Design review of an antibody Fv against a putative Fis-like DNA-binding protein

A helical lysine near the C-terminus of the target, a putative Fis-like DNA-binding protein, stood out at this site because both chains of the starting antibody met it. None of these binders was made or assayed; all structures and binding outcomes were computed.

Target sequence: MLNINNKMNPQRTMTSEEVQAAPQKPLYESVLTSVNNFLNNPENADTTDLYEIVLSEVERPLLDRVMQFVHGNQTKAAKMMGINRGTLRKKLKKYSLS

Starting design: VH: EVQLVQSGPELKKPGASVKVSCKASGYRFRHYGMNWVRQAPGQGLEWMGWINGKSGKPTYADDFKGRFVFSLDTSVSTAYLQISSLKAEDTAVYYCERIGDGENWGQGTLVTVSS VL: DIQVTQSPSSLSASVGDRVTITCITSTDVENDINWYQQKPGKVPKLLISGATNLQPGVPSRFSGSGSGTDFTLTISSLQPEDVATYYCLQDYGDIETFGQGTKVEIK

The predicted pose of the binder on its target:
């Protein structure tokens, strides 16, 4: 018999305050953990593209989120990121964000 | 390791169609676009266009609007170039290249169109 | 589409010679010119990106210069293994354009 008990206490959703109060892992620790996990996997012993793997995992979400924040304004995004607009354009095309 | 492996050579008659495949491995397929480049025998490189890896939206250079269609199948990490109504001047090697650092080319696919 | 005119179409030079190849664009492309080398039967190899940036593993005898509309690839001392066809590529916009190529031979 399928139990669809959801009576329950209503599932508590996190408030905005609880989300902001949660410990935020520093970016460098997240990268360190991911790189350590990658290097500790024996299947990756012969990797030749680790730099691009790591760089893309950081660069793509940074670009994606900043572009959302500035509502697609590339000039504003480039200024915010401290990079040349031409450089930004190339990275956006590279990652299929344009 | 990033690899792009293209389908084998094709021999076609004028008026036929061909579909060249470019199977990608070693990276997140939807995170990068794909260029297509043509080289007729003894001739220079021609940039044909590109396809956005996330949206699947193609962009074509002017000379390649019409009979040339780029597409993706993300379930098998493969980009495709389809050429319809083949002409003798479509005889060429066709390359796929992952957009980015310019280091990731497929091996090329020779398409020969002759009567 | 931006036009890219490459010159010369071919050249023949002796080992040790300085070789210069020119690429001219129809509109300002800032520094968005790349140089490729293609040996017979091989896929193109990127030598220089962004007009001047030498790729890893490319010999230092290769250099790029220029900005705007006028660009140059220089081989300071031609070697036998440099026999190839060289292409410039503008990638300033969404539409890219190769130059016609320059075939370099040893005489």
């Amino acid at each position: 018999m399928l139990n669809i008990n959801n009576k329950m206490n209503p599932q508590r959703t996190m408030t905005s305050e609880e989300v902001q109060a949660a410990p935020q892992k520093p970016l460098y620790e997240s990268v360190l953990t991911s790189v350590n996990n990658f290097l500790n996997n024996p299947e990756n012993a012969d990797t030749t593209d680790l730099y691009e793997i790591v760089l893309s995992e950081v660069e793509r979400p940074l670009l994606d989120r900043v572009m959302q924040f500035v509502h697609g304004n590339q000039t504003k995004a480039a200024k915010m990121m401290g990079i040349n607009r031409g450089t930004l354009r190339k990275k956006l095309k590279k990652y299929s964000l344009s | 390791e990033v690899q792009l492996v293209q389908s084998g050579p094709e021999l076609k008659k004028p008026g036929a169609s061909v579909k060249v495949s470019c199977k990608a491995s070693g990276y997140r397929f939807r995170h990068y676009g794909m260029n297509w480049v043509r080289q007729a025998p003894g001739q220079g490189l021609e940039w044909m266009g590109w396809i956005n890896g996330k949206s699947g939206k193609p962009t074509y250079a002017d000379d390649f609007k019409g009979r040339f269609v780029f597409s993706l199948d993300t379930s098998v990490s493969t980009a495709y170039l389809q050429i319809s109504s083949l002409k003798a001047e479509d005889t060429a090697v066709y390359y796929c290249e992952r957009i980015g650092d310019g280091e990731n080319w497929g091996q090329g696919t020779l398409v020969t169109v002759s009567s | 589409d931006i036009q890219v005119t490459q010159s010369p179409s071919s050249l023949s030079a002796s080992v040790g010679d300085r070789v210069t190849i020119t690429c001219i664009t129809s509109t300002d492309v800032e520094n968005d010119i790349n140089w490729y080398q293609q040996k017979p039967g091989k896929v193109p190899k990127l030598l220089i990106s962004g007009a001047t940036n030498l790729q890893p593993g490319v010999p230092s005898r290769f250099s790029g210069s220029g900005s705007g509309t006028d660009f140059t690839l220089t081989i300071s001392s031609l070697q036998p293994e440099d026999v190839a066809t060289y292409y410039c590529l503008q990638d300033y916009g969404d539409i890219e354009t190769f130059g016609q190529g320059t075939k370099v031979e040893i005489k």

HC and LC mark the binder's heavy and light chains, and numbering is sequential along each chain shown. That lysine, target K93, lay against HC W50 and HC I99 and formed a salt bridge with LC E96. Around it were the target's basic R89, K90 and K94, its tail from S96 to S98, and a helix bearing E52, S56 and R60.

Variant 1. The HC Y32D + HC R98K variant was predicted to bind far more weakly than the running best, then the starting design. HC Y32 had hydrogen-bonded to target E52 and S56 and rested against K94 and Y95, while HC R98 only grazed E52. The variant could not be placed reliably. A short carboxylate near E52 was probably a poor substitute for the tyrosine, although the mutations were not tried separately.

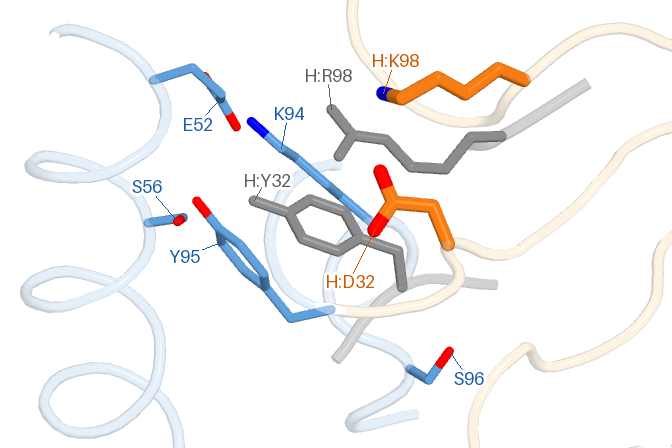
HC Y32D + HC R98K near target E52, S56, K94 and Y95, with old side chains in gray, new ones in orange and target residues in blue. The close-ups each come from a single predicted structure, whose polar contacts are dashed; the text counts only contacts that most of the models share.

Variant 2. Following HC G53H, the target was expected to be bound far worse than by the running best. The glycine backbone in CDR-H2 had hydrogen-bonded to target S96, and no dependable complex emerged with histidine. Such a close approach to the tail may have left no room for a ring.

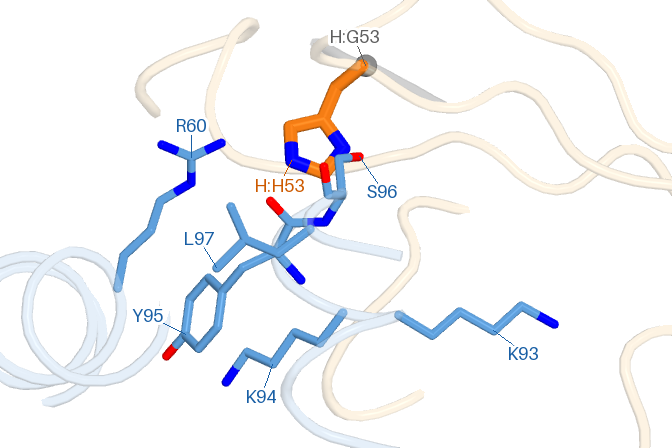
HC G53H laid onto the earlier design's pose, with target R60 and K93 through L97.

Variant 3. Carrying HC G26V, the binder was impaired in predicted binding relative to the running best. This CDR-H1 glycine had only brushed target D49, and the variant's placement was uncertain. So faint a contact did not explain the loss; branched valine may have disturbed a loop shape that glycine allowed.

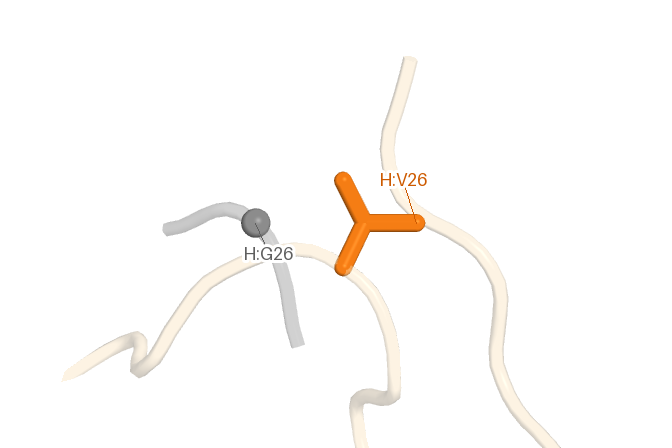
HC G26V laid onto the earlier design's pose, with no target residue close enough to draw.

Variant 4. Against the target, the LC Y92Q form was predicted to perform on a par with the running best. Tyrosine at this CDR-L3 position had skimmed target R89, and glutamine lay just as lightly against R89 and K90. The ring apparently contributed little, and the mutation was not kept.

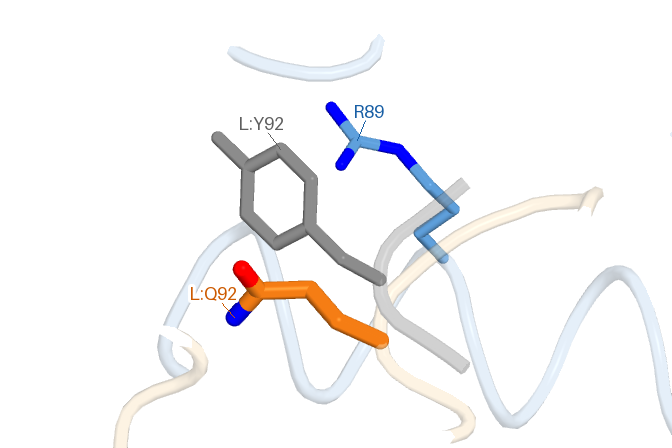
LC Y92Q beside target R89.

Variant 5. HC R28Y + HC N52Q versus the running best: the variant bound far more weakly in the prediction. HC R28 had formed a salt bridge with target E57, while HC N52 sat against target S96 and hydrogen-bonded to the S98 backbone. No trustworthy arrangement was found afterward. The lost charge, the longer amide at the tail, or both could have been responsible.

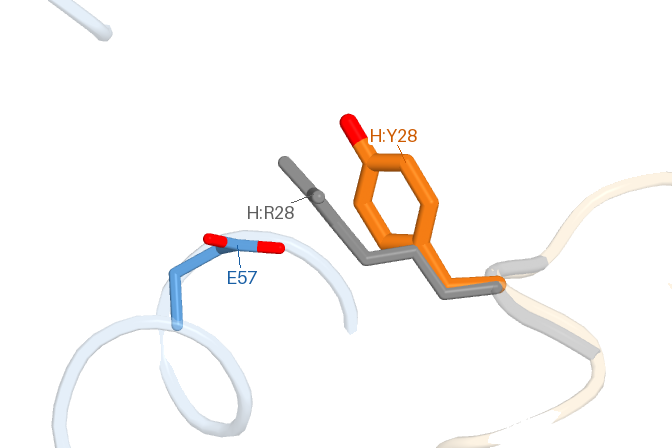
HC R28Y laid onto the earlier design's pose, with target E57.

Variant 6. Following HC H31Y, the target was predicted to be bound worse than by the running best. The CDR-H1 histidine had leaned on target R60, whereas the tyrosine variant had no well-defined position. Tyrosine can stack on arginine, but its larger ring may not have fitted here.

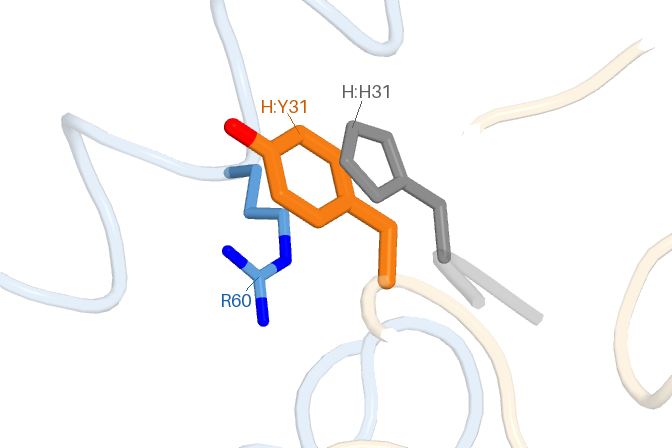
HC H31Y beside target R60.

Variant 7. Carrying LC D91K, the binder was essentially unchanged from the running best in computed binding. Aspartate had packed and paired with target K90; lysine only grazed R89 and K93. Elsewhere, LC E30 gained a salt bridge to target R89, LC N31 a hydrogen bond to K90, and LC G93 a backbone hydrogen bond to K93, while HC W50 and LC D94 lost their hold on K93. This rearrangement seemed to offset the charge reversal, which was not carried forward.

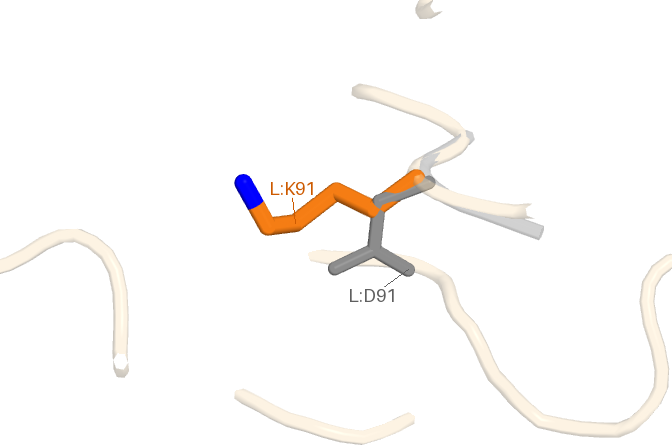
LC D91K with the old binder laid onto the new pose and no target residue close enough to draw.

Variant 8. Against the target, the LC G93T form was predicted to perform better than the running best, and replaced it. Glycine had lightly touched target K93, and threonine lightly touched R89. The clearer changes were nearby, where LC D91 gained a backbone hydrogen bond to target R89 and LC D94 a salt bridge with it. Threonine, being less flexible, may have settled CDR-L3 into a shape that presented these neighbors to the arginine.

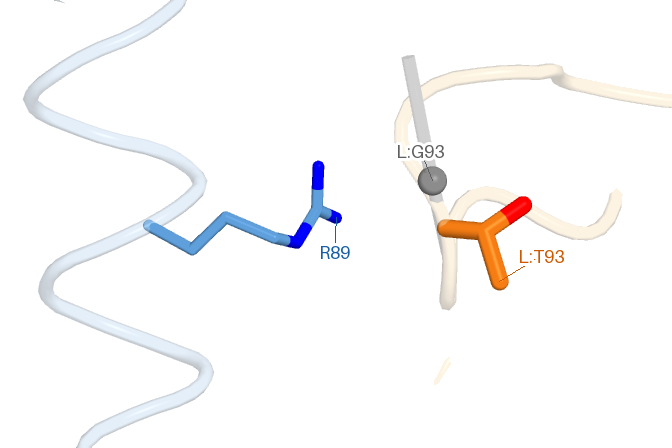
LC G93T beside target R89.

Variant 9. HC H31I versus the running best: modelled binding was far weaker. Histidine had lain against target R60, and the isoleucine variant could not be positioned with confidence. Together with the tyrosine result, this suggested that a compact, polar ring suited the arginine better than either a larger ring or a branched hydrocarbon.

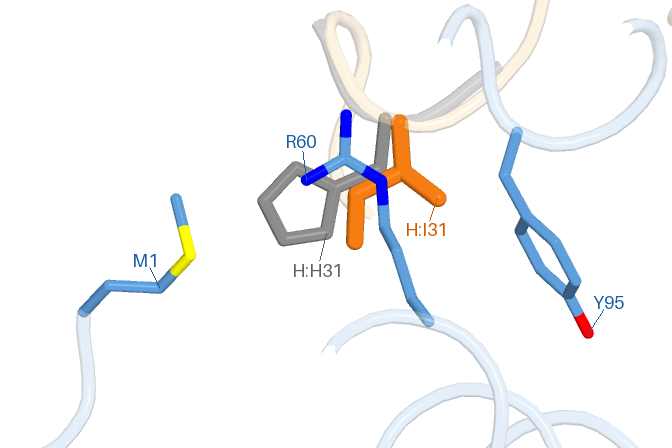
HC H31I laid onto the earlier design's pose, with target M1, R60 and Y95.

Variant 10. Following HC N52S, the target was expected to be bound far worse than by the running best. Asparagine had hydrogen-bonded to the backbone of target S96 and S98 while resting on S96. No reliable complex was obtained with serine, whose shorter side chain probably could not span the tail as the amide did.

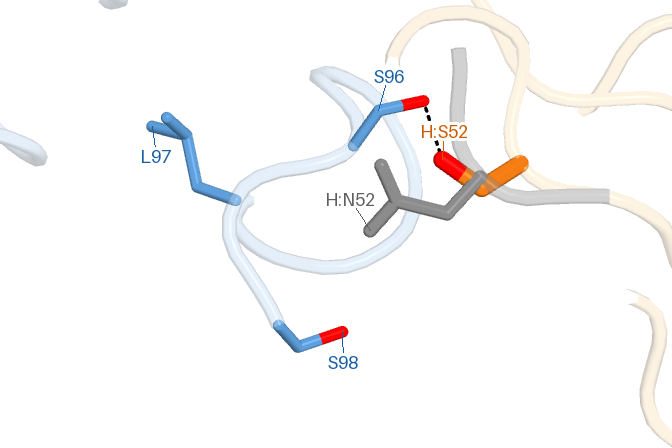
HC N52S with target S96, L97 and S98.

Variant 11. Carrying LC D91L, the binder was impaired in predicted binding compared with the running best. Aspartate had provided a salt bridge to target K90 and a backbone hydrogen bond to R89; leucine made no lasting contact. The LC D94 bridge to target R89 and the HC I99 packing against target K94 also disappeared. Unlike the earlier lysine, leucine brought no compensating contacts, which may explain the difference.

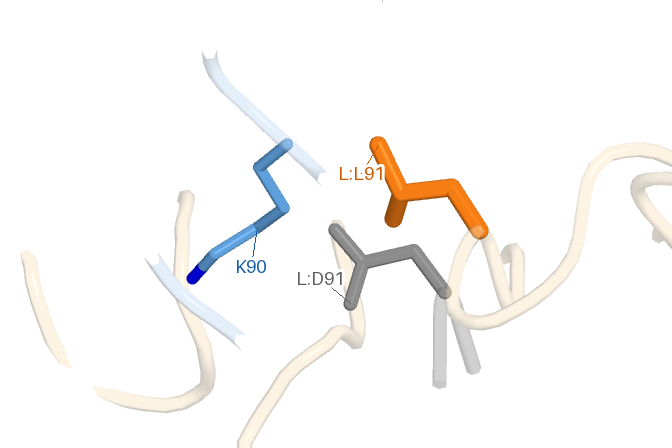
LC D91L beside target K90.

Variant 12. Against the target, the LC E96G form performed worse than the running best in the prediction. Glycine gave up the salt bridge to target K93. LC D94 also lost its bonds to target R89 and K93, and HC I99 came away from target K94. A new bridge from LC D32 to target R89 apparently did not make up for this.

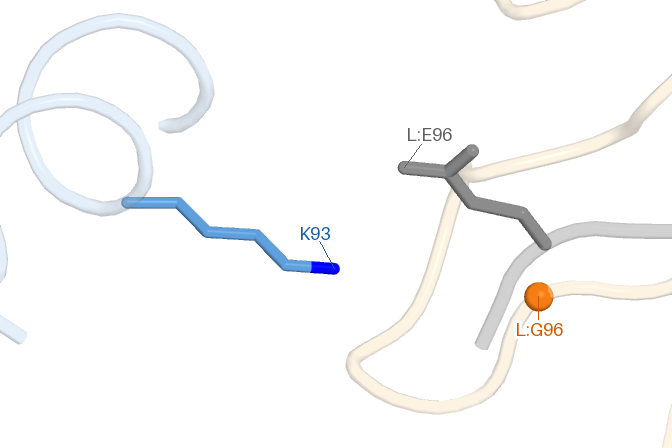
LC E96G beside target K93.

Variant 13. HC G53E versus the running best: the variant was computed to bind far more weakly. Glycine had offered a backbone hydrogen bond to target S96, and with glutamate the binding geometry was unresolved. Since histidine had fared similarly, crowding or backbone strain seemed a likelier cause than charge.

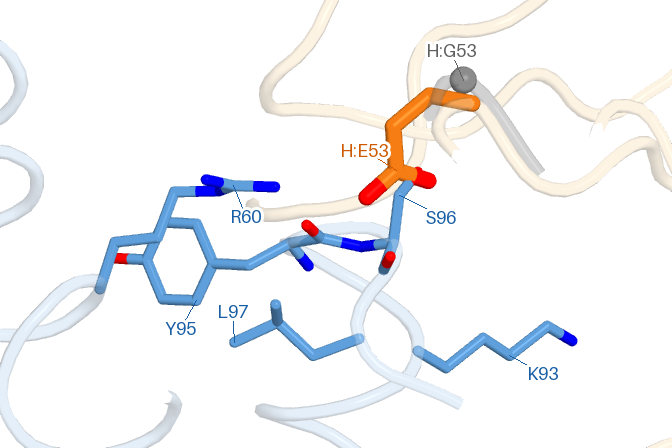
HC G53E laid onto the earlier design's pose, with target R60, K93, Y95, S96 and L97.

Variant 14. Following HC Y32K + HC W50D, the target was predicted to be bound far worse than by the running best. HC Y32 had linked target E52 and S56 with K94 and Y95, and HC W50 had lain along target K93. Although the new charges looked complementary to E52 and K93, no credible complex resulted. Lost aromatic packing was a plausible cause, but neither mutation could be singled out.

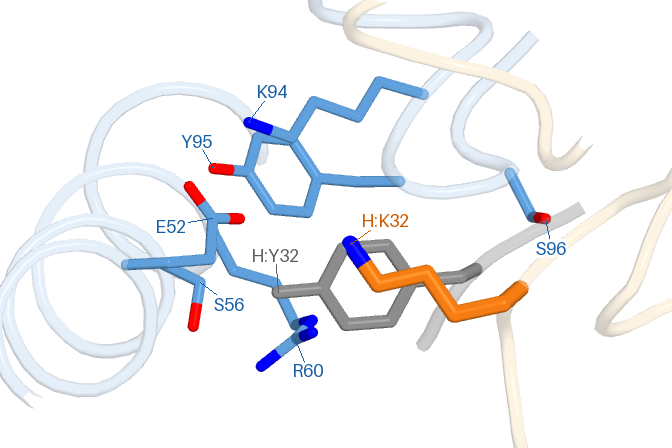
HC Y32K with target E52, S56, R60, K94, Y95 and S96.

Variant 15. Carrying LC N31S + LC Q55R, the binder improved on the running best in predicted binding, and both mutations were kept alongside LC G93T. Neither position, in CDR-L1 and CDR-L2 respectively, touched the target consistently before or after. The contacts did not explain the gain or show which mutation supplied it.

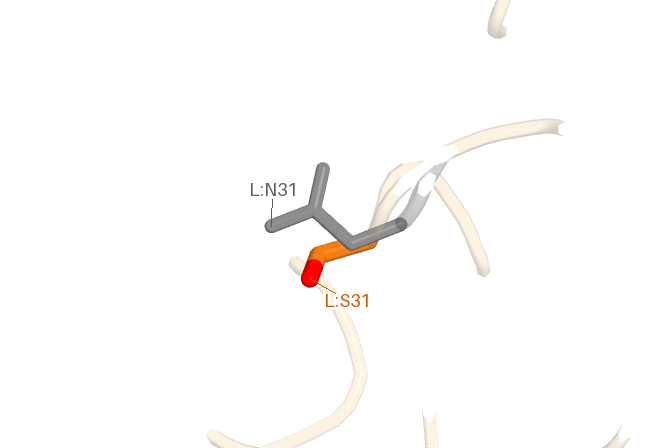
LC N31S, with no target residue close enough to draw.

Variant 16. Against the target, the HC R28Y + LC E96Q form was expected to perform far worse than the running best. HC R28 by then only brushed target E57, whereas LC E96 still paired with target K93. The variant's placement was unreliable. Neutralizing the glutamate fitted the loss seen with LC E96G, but HC R28Y had also appeared in variant 5 and could not be cleared.

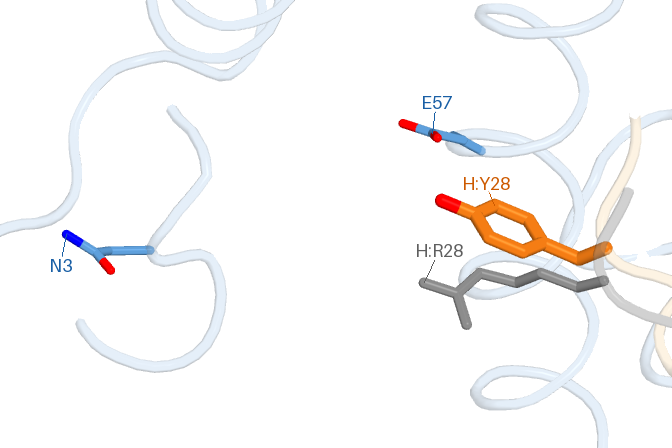
HC R28Y with target N3 and E57.

Variant 17. HC F29I versus the running best: the variant was predicted to bind tighter and was carried forward. Neither side chain made a persistent target contact. However, HC Y32 gained a backbone hydrogen bond to target S96, HC G33 bonded backbone to backbone with target K94, and HC N52 regained its bond to the S96 backbone. The smaller hydrophobic residue may have repacked CDR-H1 into closer register with the tail.

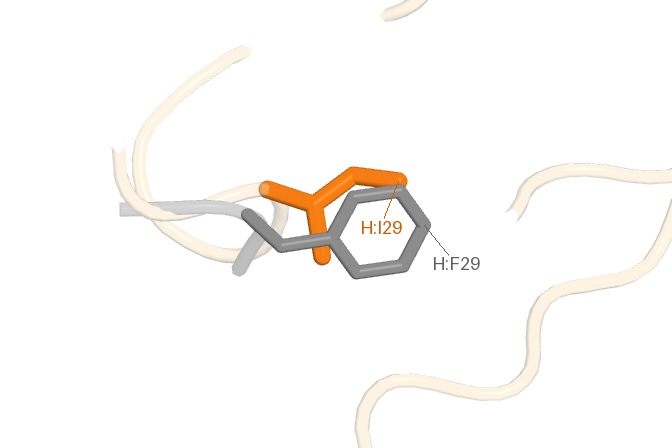
HC F29I, with no target residue close enough to draw.

Variant 18. Following LC D91P, the target was modelled as bound far worse than by the running best. Aspartate had packed and formed a salt bridge with target K90, and made a backbone hydrogen bond to R89. Proline merely grazed K90, and the LC D94 bridge to target R89 was lost. Beyond removing the charge, the rigid ring probably distorted CDR-L3.

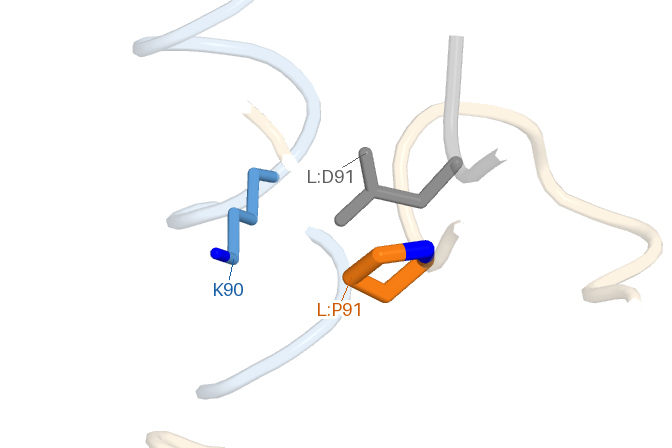
LC D91P beside target K90.

The best design overall was variant 17, carrying HC F29I + LC N31S + LC Q55R + LC G93T. It was predicted to bind far better than the starting design, with a confidently modelled interface.

Final design: VH: EVQLVQSGPELKKPGASVKVSCKASGYRIRHYGMNWVRQAPGQGLEWMGWINGKSGKPTYADDFKGRFVFSLDTSVSTAYLQISSLKAEDTAVYYCERIGDGENWGQGTLVTVSS VL: DIQVTQSPSSLSASVGDRVTITCITSTDVESDINWYQQKPGKVPKLLISGATNLRPGVPSRFSGSGSGTDFTLTISSLQPEDVATYYCLQDYTDIETFGQGTKVEIK

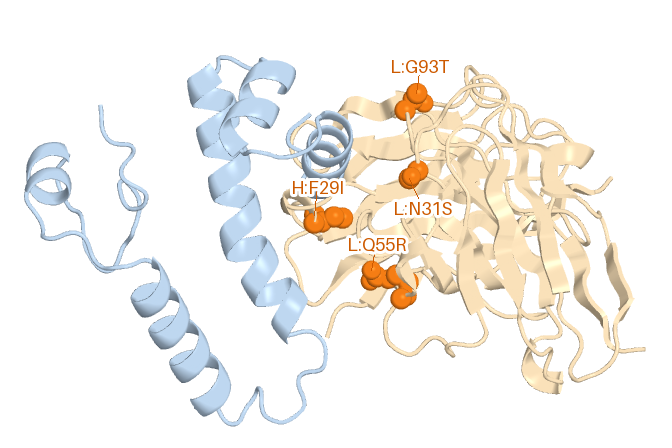
The whole final complex, with the target in pale blue, the binder in pale orange and side chains that differ from the start as orange spheres.

On the heavy chain, the predictions favored a close, hydrogen-bonded fit to the target's tail and nearby helix. That meant an aromatic ring with a hydroxyl at HC Y32 for target E52, S56, K94 and Y95, although this position was only changed in pairs, and a compact polar ring at HC H31 for target R60. The tail was held by a short amide at HC N52 and the backbones of HC G33 and HC G53, while HC W50 and HC I99 gave target K93 a nonpolar surface.

On the light chain, they favored acids facing the basic helix: LC E96 for target K93, LC D32 and LC D91 for target K90, and LC D94 for target R89. Lysine was tolerated in place of LC D91 when other contacts rearranged, but leucine and proline were not.

The predicted gains came from positions with little or no direct contact, including isoleucine at HC 29 and threonine at LC 93. Overall, the predictions favored adjusting such supporting residues while avoiding larger residues at HC G26 and HC G53, replacement of HC H31 or HC N52, and loss of the acid that met target K93.